# A nanobody against a fibronectin type III domain

Target sequence: MAVAPPRCVGRTEVSIDMEIDEFSNEVSYVFQYKQPHEKWDDAVAVVAPQPRAILDDLNPTCTYHIRVQATTKATGAVAYSEAVAVDTEVPGCTPSPTCTIL

Starting nanobody: QVKLEESGGGLVQAGGSLRLSCAASERLSSDSAMAWFRQAPGAEREFVAVILLRDDDTYYADSVKGRFTISRDNAKVTVYLQMNNLKREDTAVYFCAVDVDFGGRLGPKYYDYWGQGTQVTVSS

The target was a fibronectin type-III domain-containing protein from the Saprolegniaceae. The site centered on a hydrophobic patch formed by target V30, V47 and P49, with target S28 and K73 on one flank and the acidic target pair D56 and D57 on the other. The nanobody's CDR2 reached the first flank, CDR3 reached the second, and the two loops shared the middle.

All structures and effects on binding here were computed, not measured. Residues are numbered sequentially along each chain, not by an antibody scheme, and belong to the binder unless labeled as the target's. Each mutant was made from the best design so far and compared with it.

## CDR2 and the target loops

The first mutant combined D55R and G103Q. D55 had formed a salt bridge with target K73, while G103 only grazed target V46 and V47. According to the prediction, this mutant bound better than the starting design, and both replacements were carried forward.

R55 hydrogen-bonded to target N25, Q103 remained in marginal contact, and binder D57 lost its hydrogen bond to target S28 but paired with target K73. Arginine's longer reach may have helped, though the two replacements were not tested separately.

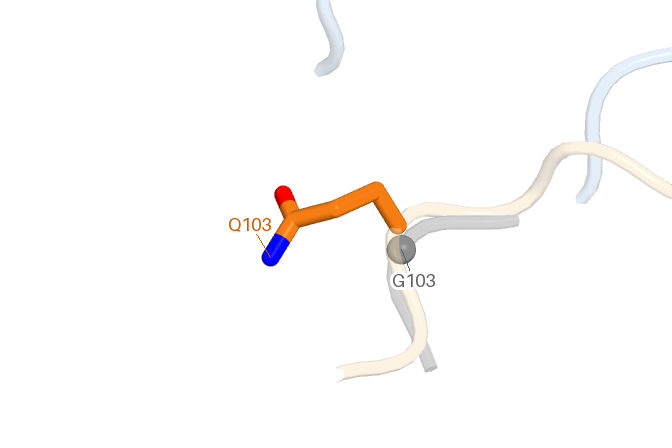
G103Q, with the old side chain gray and the new one orange; target residues, blue in other close-ups, are too distant to be drawn. In every panel, a dashed line is a polar contact in that particular model; the text counts only contacts that most of the models share.

## Around target V47

Next came R55Y, D57N and G104R. R55 had bonded to target N25, binder D57 had paired with target K73, and G104 had shared a backbone-to-backbone hydrogen bond with target V47. With these replacements, the complex was predicted to form far less readily. No reliable bound structure emerged, but neutralizing D57 would remove its salt bridge, and arginine at 104 might crowd the closely paired backbones.

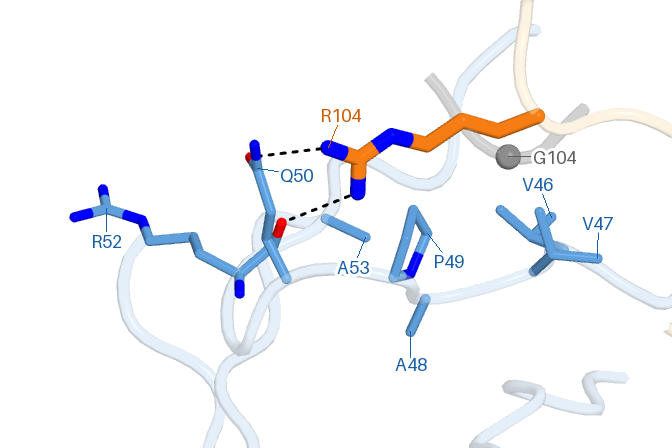
G104R beside target V46, V47, A48, P49 and Q50.

Consider F102Y and L106I, where F102 had rested against target V47 and P49, and L106 against target V47. Together they greatly worsened predicted binding, and the binder could not be placed with confidence. Both replacements look conservative, but an added hydroxyl or a shifted branch may fit poorly in a snug hydrophobic contact.

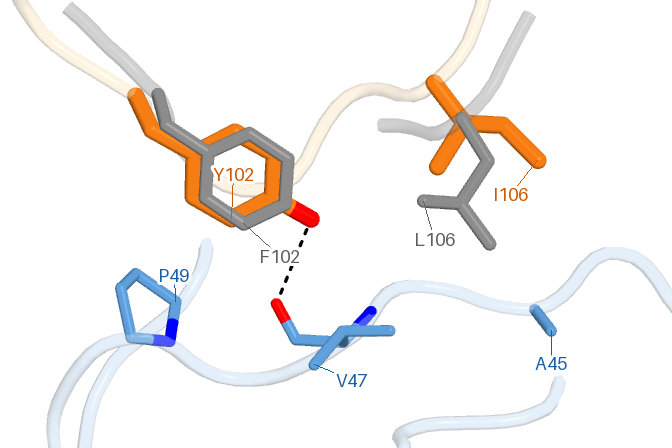
F102Y and L106I with target A45, V47 and P49.

L52F, G104L and Y110K changed residues that had, respectively, leaned on target P49, bonded to the backbone of target V47 and hydrogen-bonded to target D57. The prediction had this mutant binding far worse than the best design so far. Its position on the target was uncertain, although extra bulk at 52 or 104 was a plausible cause.

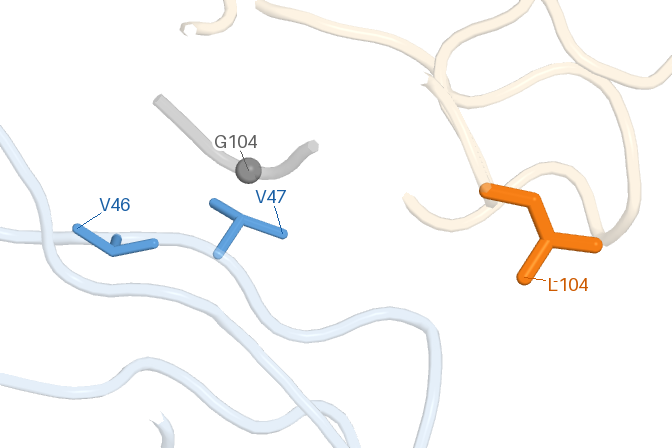
G104L laid onto the earlier design's pose, next to target V46 and V47.

D57T and F102V replaced the aspartate paired with target K73 and the ring covering target V47 and P49. After these changes, the complex was expected to form less readily.

T57 lay against target S28, and V102 only brushed target P49. L52 gained contact with target V47, and R55 with target F23 and the backbone of target P49. Those gains apparently did not make up for the missing salt bridge and aromatic ring.

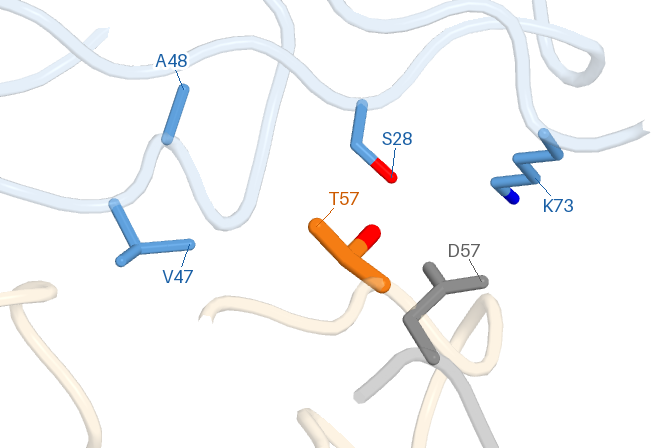
D57T with target S28, V47, A48 and K73.

Take Y59D and K109R, where Y59 had lain across target S28, V30 and V47, and K109 had formed a salt bridge with target D57. This pair sharply weakened computed binding and gave no dependable structure. Since arginine keeps lysine's charge, the likelier culprit was the aspartate, which would put a charge beside the target's valines.

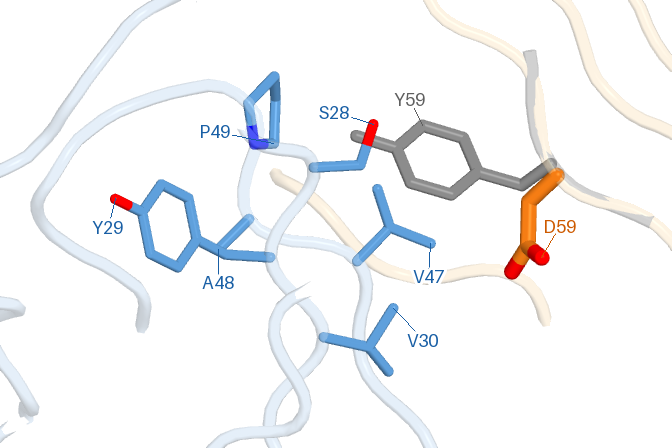
Y59D laid onto the earlier design's pose, near target S28, V30 and V47.

F102Y and G104P altered the ring on target V47 and P49 and the glycine bonded to target V47. This mutant was predicted to bind far worse than the best design so far, with no trustworthy placement. Proline lacks a backbone NH and restricts the chain's angles, so it may have disturbed a geometry that only glycine suited.

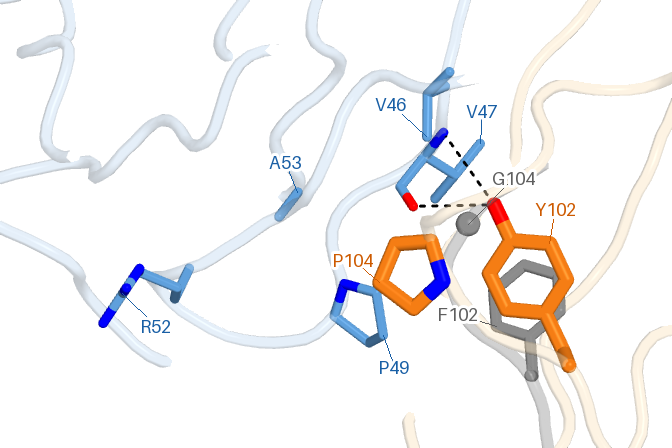
G104P and F102Y with target V46, V47 and P49.

Another mutant joined F102Y to R105N and L106F. F102 and L106 had both pressed on target V47, and R105 had formed a salt bridge with target D56. The modeled complex formed far less readily, and its contacts could not be read. Enlarging both neighbors of the same valine may have overfilled the space.

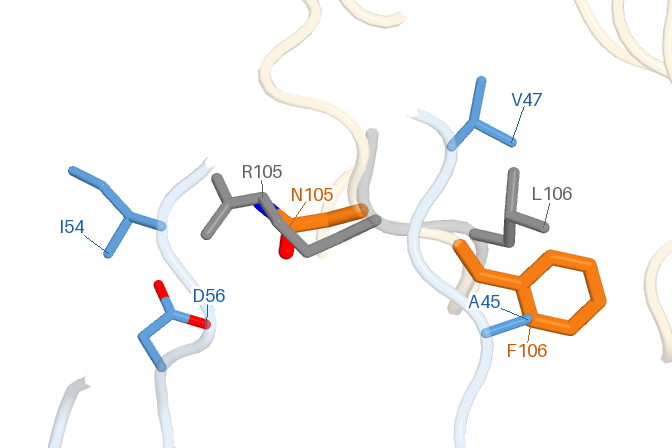
R105N and L106F laid onto the earlier design's pose, with target A45, V47, I54 and D56.

Now consider R55K, G104T and K109R, at positions that had bonded to target N25, V47 and D57, respectively. The combination made predicted binding much worse and left the binder's orientation unresolved. Every charge was preserved, which pointed to shape or hydrogen-bond geometry, perhaps the branched threonine in glycine's place.

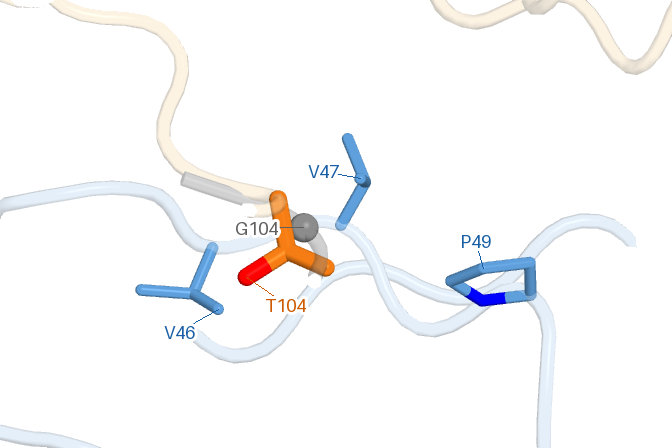
G104T beside target V46, V47 and P49.

## The tyrosines and their neighbors

D57P and Y59W replaced the partner of target K73 and the tyrosine spanning target S28, V30 and V47. According to the prediction, the mutant bound worse than the best design so far.

W59 hydrogen-bonded to target S28 and covered target V47 and P49, but P57 made no lasting contact and R55 lost its bond to target N25. The polar losses probably outweighed anything the larger ring offered.

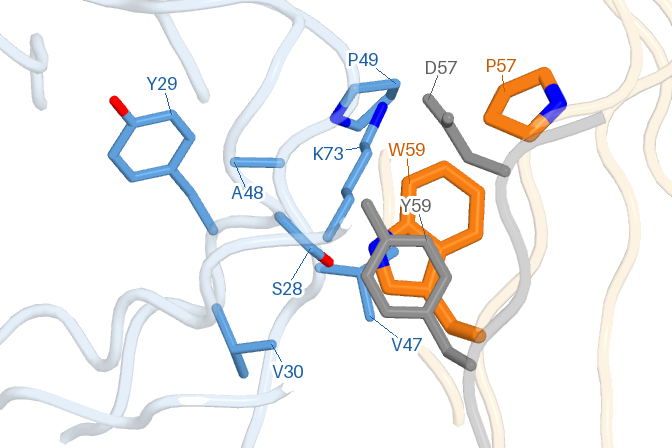
Y59W and D57P with target S28, V30, V47, P49 and K73.

L52I, D57Q and Y110F came next. L52 had touched target P49, binder D57 had paired with target K73, and Y110 had hydrogen-bonded to target D57. With these replacements, the complex was predicted to form less readily.

I52 had no consistent contact, Q57 merely skimmed target P49, and F110, lacking the hydroxyl, only grazed target D56 and D57. R55 also let go of target N25. Small losses across the interface seemed to have added up.

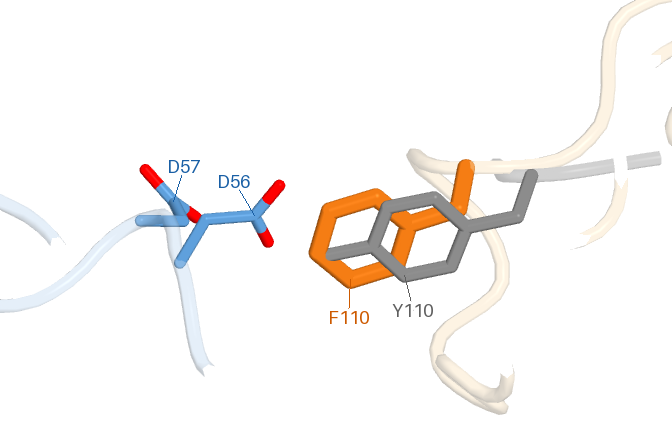
Y110F beside target D56 and D57.

Take R54Q, F102W and Y110L. R54 had no regular partner, F102 had covered target V47 and P49, and Y110 had bonded to target D57. The trio greatly worsened modeled binding, leaving no credible bound arrangement. Tryptophan may have been the wrong shape for the patch, and leucine's side chain cannot supply tyrosine's hydrogen bond.

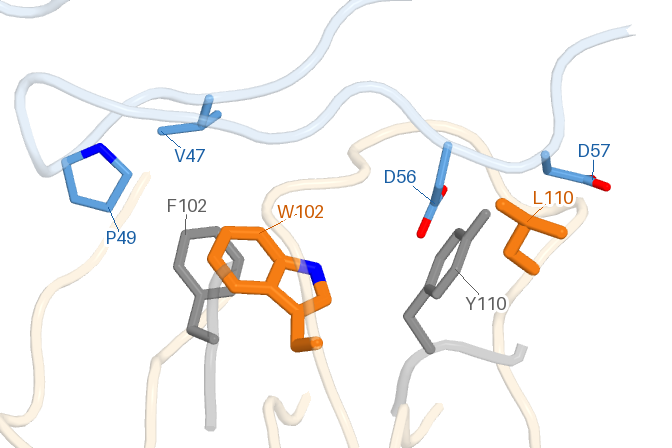
F102W and Y110L with target V47, P49, D56 and D57.

R55Y, Y59M and Q103F changed the arginine bonded to target N25, the ring over target S28, V30 and V47, and a glutamine just within reach of target V46 and V47. This mutant was computed to bind far worse than the best design so far. With no reliable structure, contacts could not explain the result.

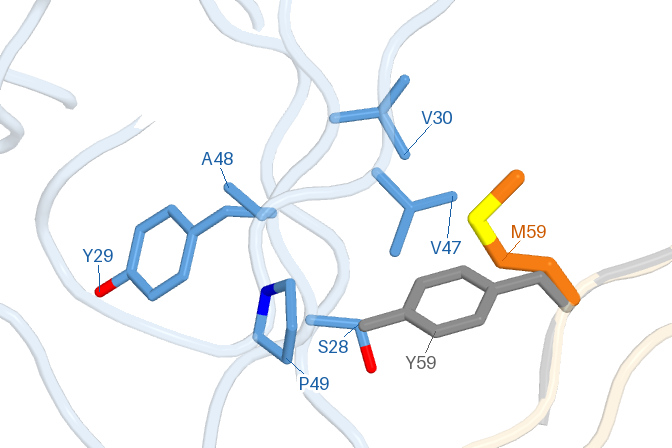
Y59M laid onto the earlier design's pose, near target S28, V30 and V47.

## The two flanks

R54S, R105E and G107K all altered charge. R105 had formed a salt bridge with target D56, whereas R54 and G107 had no stable contacts. After these replacements, the complex was expected to form more readily, and the mutant became the best design so far.

S54 and K107 still had no steady partners, and E105 only brushed target V46, I54 and D56. Elsewhere, L52 gained contact with target V47, while R55 settled against target F23 and bonded to the backbone of target S24. The local contacts did not explain the gain, though the binder may have shifted to seat CDR2 better.

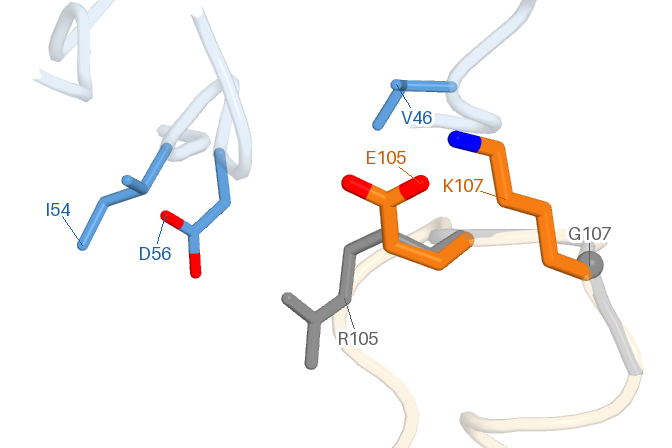
R105E and G107K with target V46, I54 and D56.

Consider R55Y with L106K. By now R55 lay against target F23 and P49 and hydrogen-bonded to target S24, N25, V27 and K73, while L106 rested on target V47. The pair severely weakened predicted binding, and no convincing complex emerged. Tyrosine probably could not reproduce arginine's network, and lysine would bring a charge to the hydrophobic center.

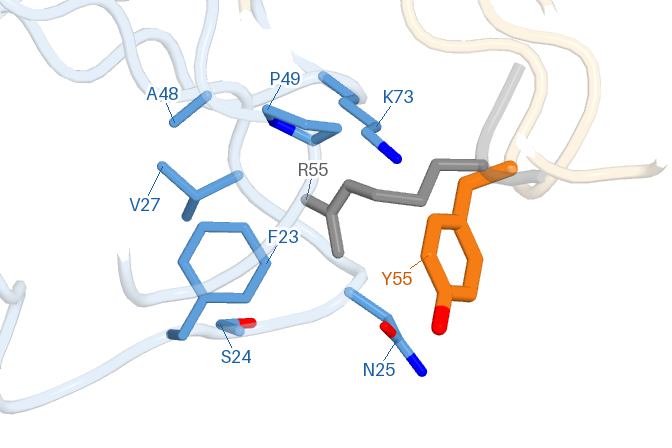
R55Y laid onto the earlier design's pose, among target F23, S24, N25, V27 and K73.

R55K, D57E and F102I replaced that same arginine, the aspartate touching target S28 and K73, and the ring on target V47 and P49. The prediction had this mutant binding far worse than the best design so far, in no well-defined orientation. Each replacement kept its charge or hydrophobic character, suggesting that length and shape mattered too.

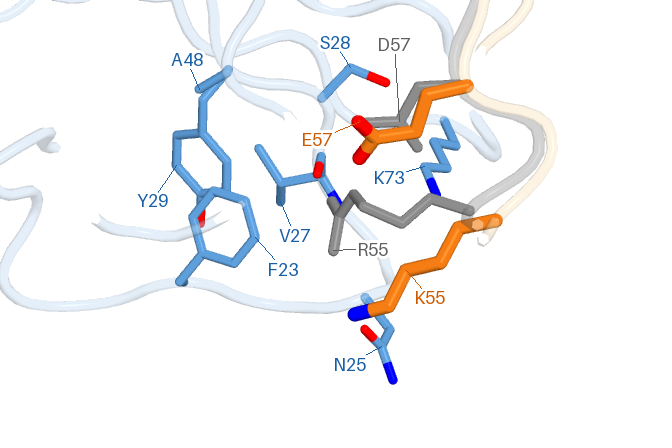
R55K and D57E laid onto the earlier design's pose, with target F23, N25, S28 and K73.

V100R and E105I changed a valine with no lasting contact and the glutamate that skimmed target V46, I54 and D56. With both in place, the modeled complex formed more readily, and they were carried forward.

I105 nestled against target V46 and D56, while R100 found no steady partner. K107 gained a salt bridge, and Y110 a hydrogen bond, to target D56. Swapping a negative charge for hydrophobic surface beside that aspartate probably helped, although an indirect contribution from R100 could not be excluded.

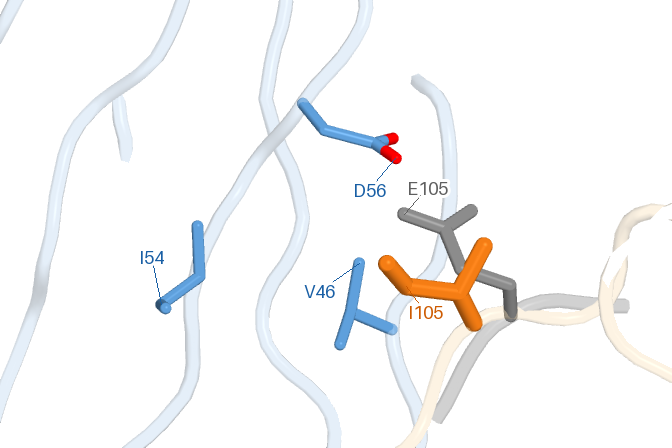
E105I beside target V46, I54 and D56.

## CDR2 over the hydrophobic patch

Take L52V and Y59W, where L52 had covered target V47 and P49, and Y59 had covered target V30, A45 and V47. Together they made predicted binding far worse.

V52 scarcely reached target P49, while W59 bonded to target S28 and lay on target V47 and P49. R55 lost its hydrogen bonds to target K73 and to the backbones of target S24 and V27. Both mutants containing Y59W loosened R55, so the larger ring may have displaced CDR2, though it was never tested alone.

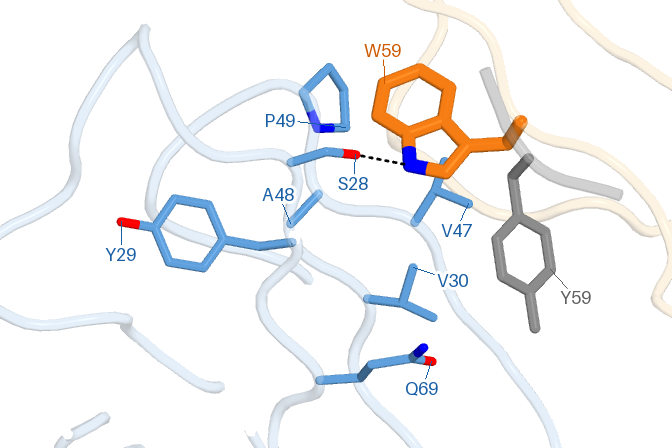
Y59W with target S28, V30, V47, P49 and Q69.

## The whole interface

The best design overall carried R54S, D55R, V100R, G103Q, R105I (by way of glutamate) and G107K. It was predicted to bind far better than the start, and its interface was modeled with confidence.

Final nanobody: QVKLEESGGGLVQAGGSLRLSCAASERLSSDSAMAWFRQAPGAEREFVAVILLSRDDTYYADSVKGRFTISRDNAKVTVYLQMNNLKREDTAVYFCAVDRDFQGILKPKYYDYWGQGTQVTVSS

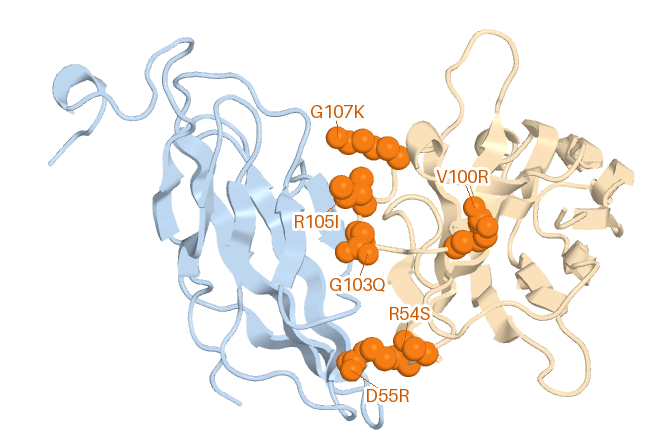
The final complex, with the target pale blue, the binder pale orange and side chains that differ from the start as orange spheres.

At the center, the predictions favored a close hydrophobic fit around target V47, supplied by L52, Y59, F102 and L106, with glycine at 104 making the backbone hydrogen bond. Every mutant that altered these positions fared worse, though always with several replacements at once.

On the CDR2 flank, they favored arginine at 55, reaching the target loop around F23 and N25, and aspartate at 57, engaging target S28 and K73. In CDR3, they favored isoleucine at 105 against target V46, with K107, K109 and the hydrogen-bonding Y110 facing target D56 and D57. Q103 added a hydrogen bond to target Q50.

The predictions argued against adding a side chain at 104, reshaping or charging the hydrophobic center, and treating similar residues as interchangeable. They favored keeping that center intact and tuning charge and packing along its edges.